# Editing a minibinder against RuvC

The target is RuvC from Desulfarculaceae, an endonuclease that cuts DNA crossover junctions.

Target sequence: MLGLDPGSHHTGYAVVEPGSRPNDFRLLAAGTIHAPAKKPLNTRLLAIFEKLTQIIGRTSPVEMAVEGIFTYKNARTALILGHARGVALLASSLSGLEVFEYTPTSVKKALVGNGRATKEQVRAMTIQILGKPLDLGLDATDALALAITHLNTRKINAMLERCK

Starting binder, 78 residues: DEKEELIREIEEEMSSLTEEMLRNLYFFFKRFARIARSGDDDDDDKIDDELQILRNIISYFFNRMKQYLEILYEALRA

Folding the sequences together gives this model.
């Protein structure tokens, strides 16, 4: 499953699968897509699309978790993030991925147990849950947090459906 | 019986989650002991930061276990 944290210059990604134990996680890929800041918007968006398509082709995820869009103070920032997110949704759609959205509050609640947790607390718990001392960088860690949240949420929802 | 299979799977998940919680606490306590032995400073802020990590570990596993207990209750209540 692919976690994605779209950004204007940096897009974080993490591909993770359930590990050998039911509550373990295996990291297949993680990193940051760097869109060249000095290039035109269309060139930057193409770079994001091509790299994301390569990651999907290499790791073969079937689901994508992405941070949901919320109100931003800066309308310009919201537009730029919307472009990057749109490219990511297109790449995932062309590859047949099912897309799931998570709010920052839901990720904080899922990984720290407190919807008012700081980003630093979420990042620390993400690395703790993974169980490996990895230096992934901030963007990749935020993408990993989305992926873990989804895997835990998916498992619970599947069990709840079986109760009906 | 699909219900019996679900109950068994929930119990396996809860057992695995218990093991994962103990592993996380073990590694935390090892790290905490290493910091305490270093004796490098009088800074209580390092201890407070570690205690916050412990609270977060406990809170994460509590919420995970609570979710499984709620599902188990629904499955048994039929």
């Amino acid at each position: 499953m692919l976690g994605l944290d779209p950004g204007s210059h940096h897009t974080g990604y993490a591909v993770v699968e359930p590990g050998s134990r039911p509550n373990d996680f295996r990291l297949l890929a993680a990193g940051t897509i760097h869109a060249p800041a000095k290039k035109p918007l269309n060139t930057r968006l193409l770079a994001i699309f091509e790299k994301l398509t390569q990651i999907i082709g290499r790791t073969s995820p079937v689901e994508m978790a992405v941070e949901g869009i919320f109100t931003y103070k800066n309308a310009r920032t919201a537009l730029i993030l919307g472009h990057a997110r749109g490219v990511a949704l297109l790449a995932s759609s062309l590859s047949g991925l099912e897309v799931f959205e998570y709010t920052p509050t839901s990720v904080k609640k899922a990984l720290v147990g407190n919807g008012r947790a700081t980003k630093e607390q979420v990042r620390a718990m993400t690395i703790q849950i993974l169980g490996k001392p990895l230096d992934l960088g901030l963007d990749a860690t935020d993408a990993l947090a989305l992926a873990i949240t989804h895997l835990n949420t998916r498992k619970i929802n599947a069990m709840l459906e079986r109760c009906k | 019986d699909e219900k019996e299979e679900l109950i068994r799977e929930i119990e396996e998940e809860m057992s695995s989650l218990t093991e994962e919680m103990l592993r996380n606490l073990y590694f935390f306590f090892k790290r905490f002991a290493r910091i305490a032995r270093s004796g490098d400073d009088d800074d209580d802020d390092k201890i407070d930061d570690e205690l916050q990590i412990l609270r977060n570990i406990i809170s994460y596993f509590f919420n995970r276990m609570k979710q499984y207990l709620e599902i188990l209750y629904e499955a048994l209540r039929a």

The site spans a target loop (R21 to N23) and helical stretches around K109 to V112, M125 to I129 and N152 to C163. The binder's first helix meets the loop and target K155 to C163, while its second lies across the helical stretches. All structures and binding changes here are a model's predictions, not observations. Each step edits the parent, the best design so far.

## Step 1: Y60M + I71Y

What does Y60M + I71Y do to affinity for the target?

Prediction: It lowers it sharply.

In the parent's second helix, Y60 packs against target A110, L111, M125 and I129 and hydrogen-bonds to N152, while I71 rests on target I156, M159 and L160. The variant cannot be placed reliably on the target. Losing Y60's ring and hydroxyl, crowding position 71, or both could be responsible.

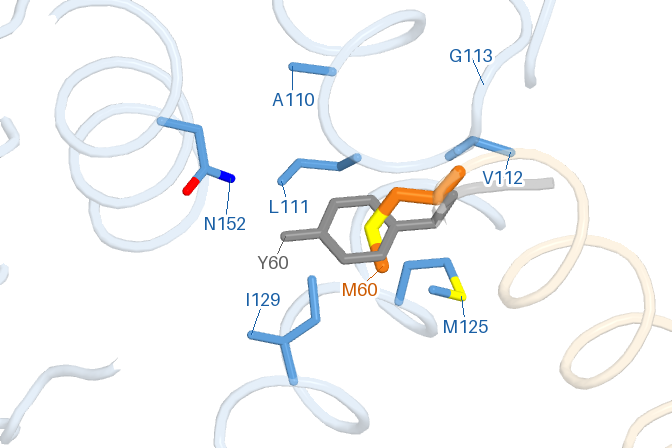
Y60M near target L111, M125 and N152, with the old side chain gray, the new orange and target residues blue. Throughout, dashed lines are the polar contacts of just the one model drawn; the text follows the consensus of the predictions, so the two can differ.

## Step 2: L6R + N24S

Could you say whether L6R + N24S favours binding?

Prediction: No, it is unfavourable.

In the first helix, arginine gains hydrogen bonds to the backbone of target R162 and C163 but gives up leucine's packing on M159. Serine loses the hydrogen bond to target Q128. New contacts from binder F27 apparently fail to compensate.

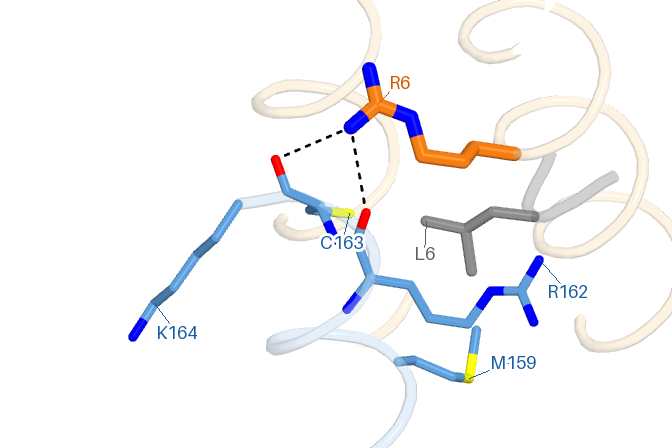
L6R beside target M159, R162 and C163.

## Step 3: E9V + L17A

Is E9V + L17A a gain, a loss or neutral for binding?

Prediction: A loss.

Valine cannot keep E9's salt bridge with target R162, a plausible cause. Binder position 17 only grazes target N23 either way, though binder S16 also loses its hydrogen bond to that residue.

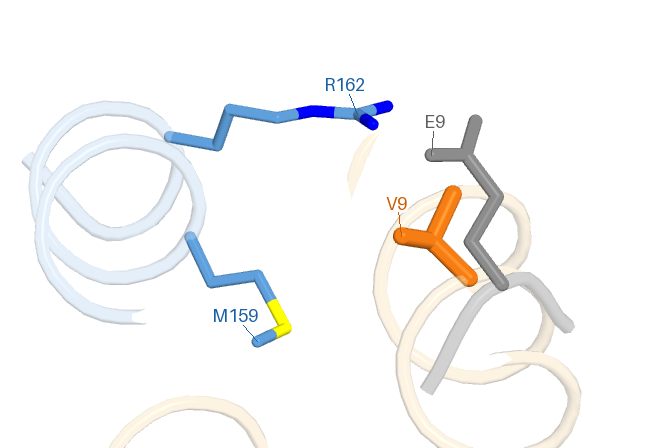
E9V beside target M159 and R162.

## Step 4: E13D + N63F

Does E13D + N63F cost any binding?

Prediction: No, it gains binding.

The shorter D13 keeps the salt bridge with target K155, adding packing on P22 and a backbone hydrogen bond to N23. In the second helix, F63 lays a ring against target K109, A110 and G113, a patch asparagine hardly reached. Either edit may help, and both enter the parent.

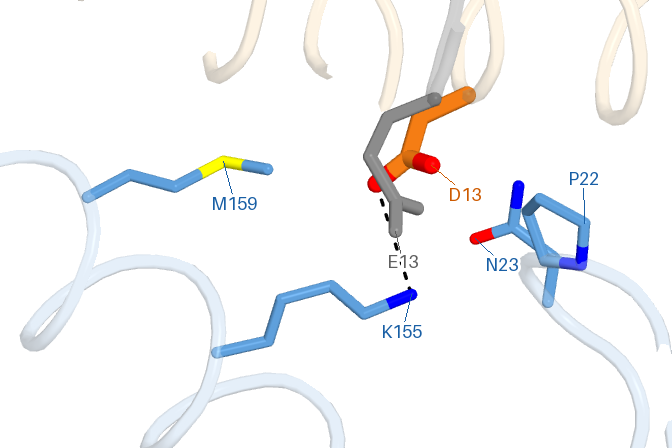
E13D among target P22, N23 and K155.

## Step 5: L17A + I71V

How does L17A + I71V affect affinity?

Prediction: Affinity holds steady.

Alanine gives up L17's packing on target N23. Valine, one carbon smaller than isoleucine, still reaches target I156, M159 and L160. The parent stays, and the tolerance of L17A here points toward E9V as the problem in step 3.

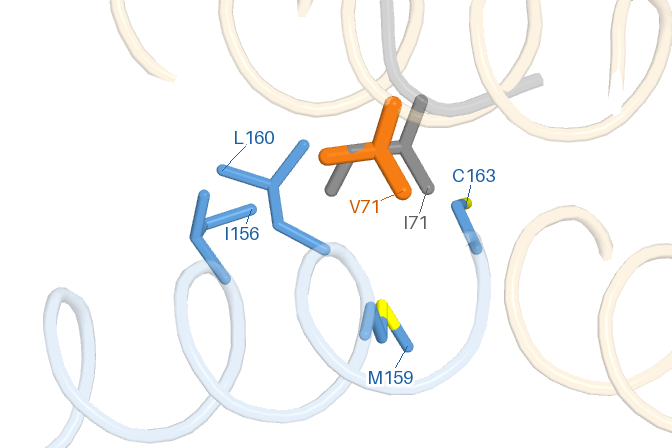
I71V against target I156, M159 and L160.

## Step 6: E5D + R23I

Is E5D + R23I a favourable change?

Prediction: It is neutral.

Either acid at binder position 5 only brushes target R162. Isoleucine removes a positive charge near target R21 but finds no lasting contact, suggesting that this repulsion matters little.

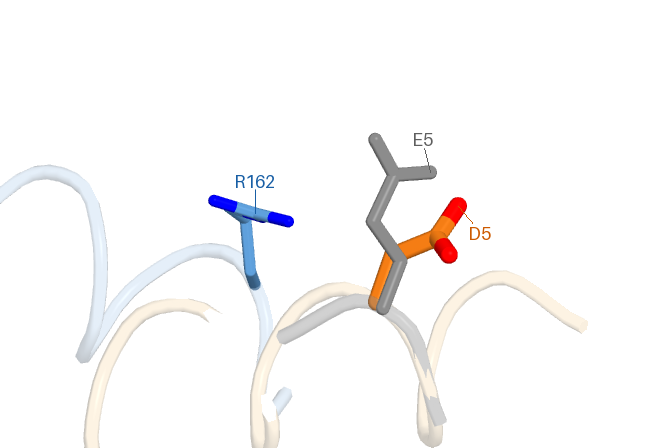
E5D near target R162.

## Step 7: N56S + I71V

Which label fits N56S + I71V for binding: gain, loss or neutral?

Prediction: Gain.

In the second helix, serine keeps contact with target M125 but leaves V112, while V71 retains isoleucine's three hydrophobic partners. These contacts do not explain the gain, and neither edit is tested alone. Both carry forward.

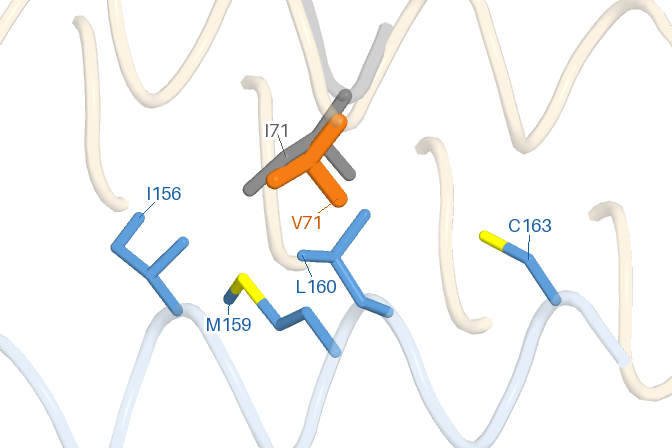
I71V beside target I156, M159 and L160.

## Step 8: F63W + R64Q

Is any binding lost with F63W + R64Q?

Prediction: No, binding holds.

Tryptophan covers phenylalanine's patch and adds a hydrogen bond to the backbone of target K109. Glutamine keeps arginine's hydrogen bond to target N23 but loses N152. The changes may offset each other, and the parent stays.

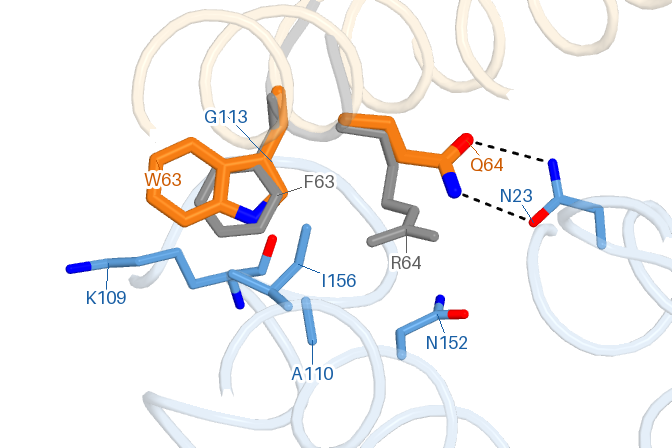
F63W and R64Q near target N23, K109, A110 and N152.

## Step 9: E9I + Q67E

What does E9I + Q67E do to affinity?

Prediction: It lowers it.

Isoleucine forfeits the salt bridge with target R162, while position 67 packs on target I156 as before. Binder R64 also loses its hydrogen bond to target N152. The echo of step 3 suggests that position 9 needs its charge.

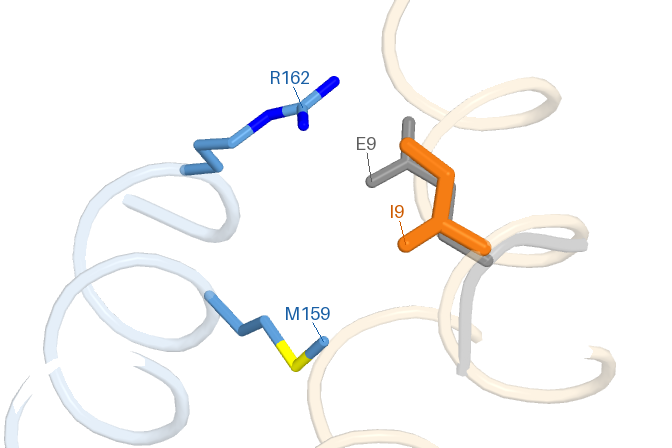
E9I near target M159 and R162.

## Step 10: S56N + R64Y

Would you call S56N + R64Y favourable for binding?

Prediction: Neither favourable nor harmful.

Asparagine regains contact with target V112. Tyrosine trades arginine's hydrogen bond to target N23 for one to the A110 backbone and keeps N152. Position 64 seems to accept several hydrogen-bonding side chains, and the parent is unchanged.

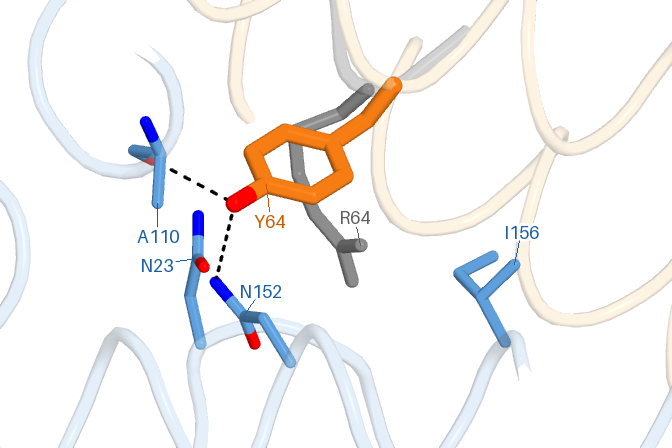
R64Y among target N23, A110 and N152.

## Step 11: L6Y + A75V

Does L6Y + A75V count as a gain, a loss or neutral for binding?

Prediction: A loss.

Tyrosine keeps leucine's partners, target M159 and R162, and hydrogen-bonds to the M159 backbone. Valine packs on target C163, which alanine only grazed. However, binder I10 loses target M159, and D13 and S16 lose contacts with target P22, so the added bulk may displace the first helix.

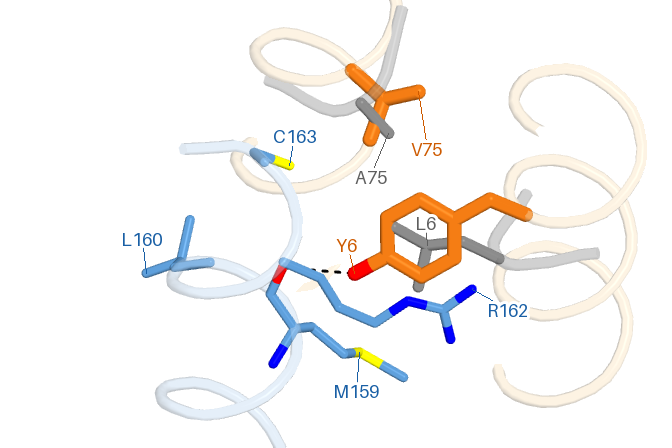
L6Y and A75V around target M159, R162 and C163.

## Step 12: E20R + R23N

Does E20R + R23N come at a cost in binding?

Prediction: No, binding holds.

Where first-helix E20 made only glancing contact, arginine packs on target N23, forms a salt bridge with D24 and hydrogen-bonds to the I129 backbone. Binder position 23 loses its faint contact with target D24. The new bonds bring no net benefit, perhaps because water competes for them.

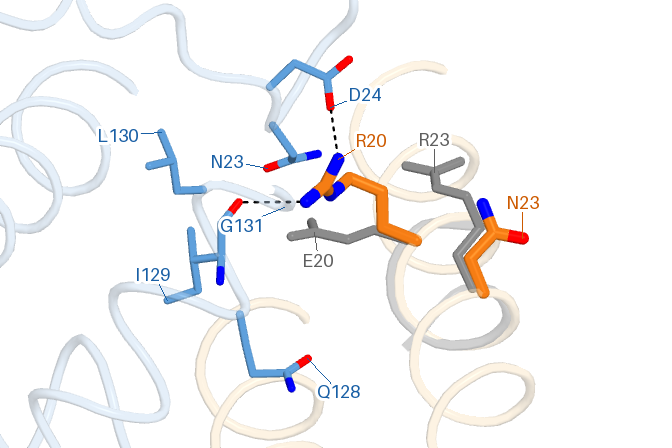
E20R and R23N near target N23, D24 and I129.

## Step 13: S16M + Y68Q

How does affinity respond to S16M + Y68Q?

Prediction: It falls steeply.

Methionine packs on target R21 and P22 but loses serine's hydrogen bond to the P22 backbone. In the second helix, glutamine scarcely reaches target I156 and M159, which Y68 covered. Uncovering that hydrophobic patch is a plausible cause, though S16M may contribute.

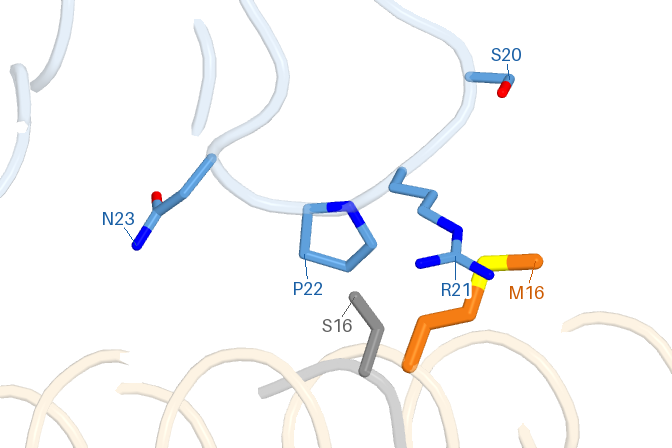
S16M beside target R21 and P22.

## Step 14: I10V + R23N

Does I10V + R23N favour binding?

Prediction: It makes no meaningful difference.

The smaller valine still packs on target M159, and binder position 23 again loses only a faint contact with target D24. Both positions appear tolerant of these edits, and the parent stays.

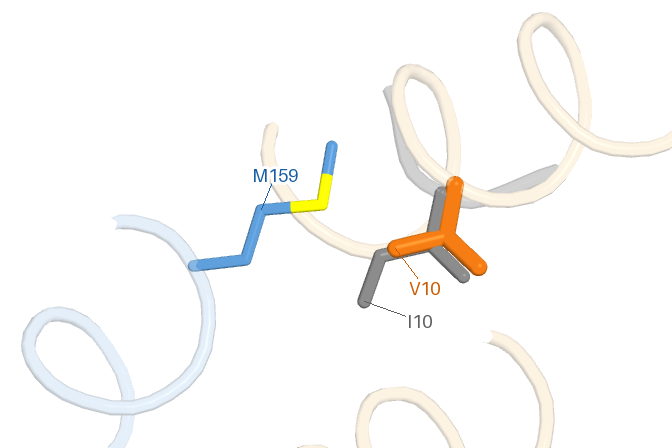
I10V against target M159.

## Step 15: S16D + S59G

For binding, is S16D + S59G a gain, a loss or neutral?

Prediction: A gain.

Aspartate loses serine's hydrogen bond to the target P22 backbone but packs on R21 and P22. Methionine did likewise in step 13, so the negative charge near target R21 may be what helps. Second-helix position 59 only skims target V112 and G113 either way, while binder Y60 gains a hydrogen bond to target N23. Credit cannot be divided, and both edits join the parent.

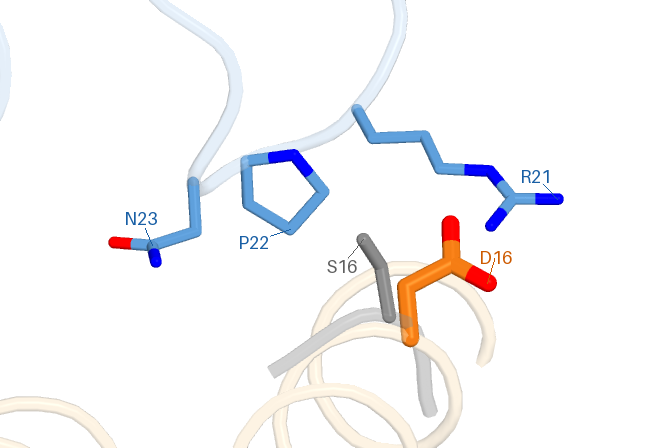
S16D beside target R21, P22 and N23.

## Step 16: N24L + I53N

Does N24L + I53N sacrifice any binding?

Prediction: No, it holds.

Leucine replaces binder N24's hydrogen bond to target Q128 with packing. Second-helix position 53, previously without a stable contact, now supplies a hydrogen bond to Q128. The exchange appears even, and the parent stays.

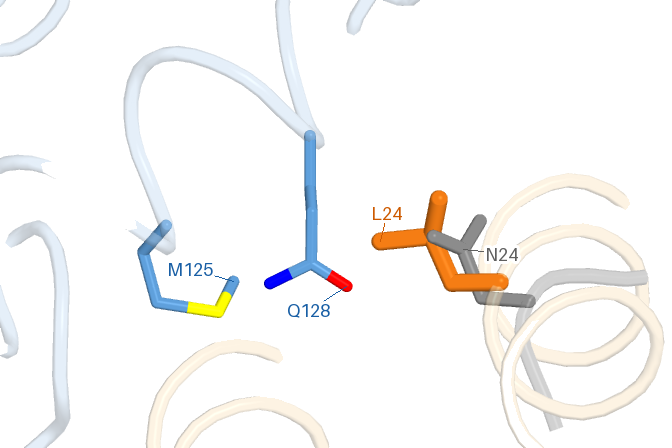
N24L near target M125 and Q128.

## Step 17: F29S + E74K

What does F29S + E74K do to affinity?

Prediction: Nothing meaningful.

First-helix position 29 has no lasting target contact before or after. In the second helix, lysine keeps E74's packing on target L160 but loses C163. Neither glutamate nor lysine forms a salt bridge here, which may explain why reversing the charge is tolerated.

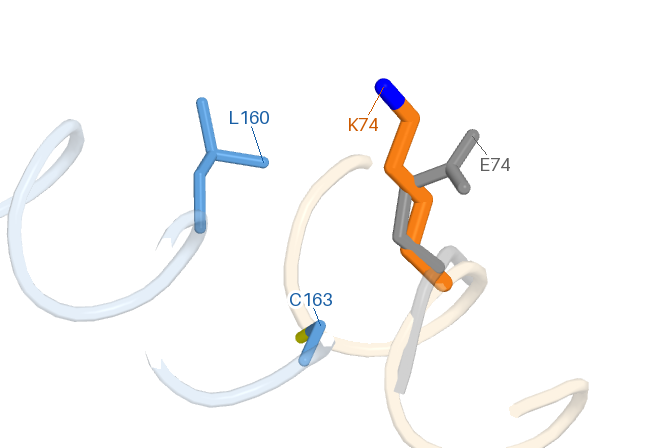
E74K beside target L160 and C163.

## The resulting design

The best design comes from step 15 and carries E13D + S16D + N56S + S59G + N63F + I71V. Its interface is modelled confidently, and its predicted binding is far better than the starting binder's.

Final sequence: DEKEELIREIEEDMSDLTEEMLRNLYFFFKRFARIARSGDDDDDDKIDDELQILRSIIGYFFFRMKQYLEVLYEALRA

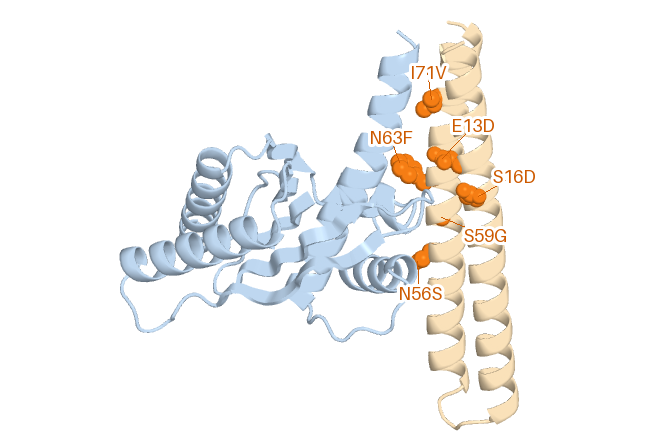
The final complex, with the target pale blue, the binder pale orange and side chains differing from the start as orange spheres.

## What this target wants

With edits made in pairs, each position's role is an inference. The predictions favour a hydrophobic core: binder Y60 against target L111, M125 and I129, with binder L6, I10, Y68 and V71 covering the patch around target I156, M159 and L160. Isoleucine or valine suits positions 10 and 71, and an aromatic ring at 63 suits target K109 and A110.

Around this core, they favour acids facing the target's positive charges: binder E9 toward R162, D13 toward K155 and D16 near R21. Binder positions 24 and 64 accept varied side chains, and the best design has small residues at 56 and 59.

The predictions argue against hydrophobic replacements for E9, larger residues at 6, and the pairs that remove the tyrosine at 60 or 68. Extra hydrogen bonds do not by themselves ensure better predicted binding.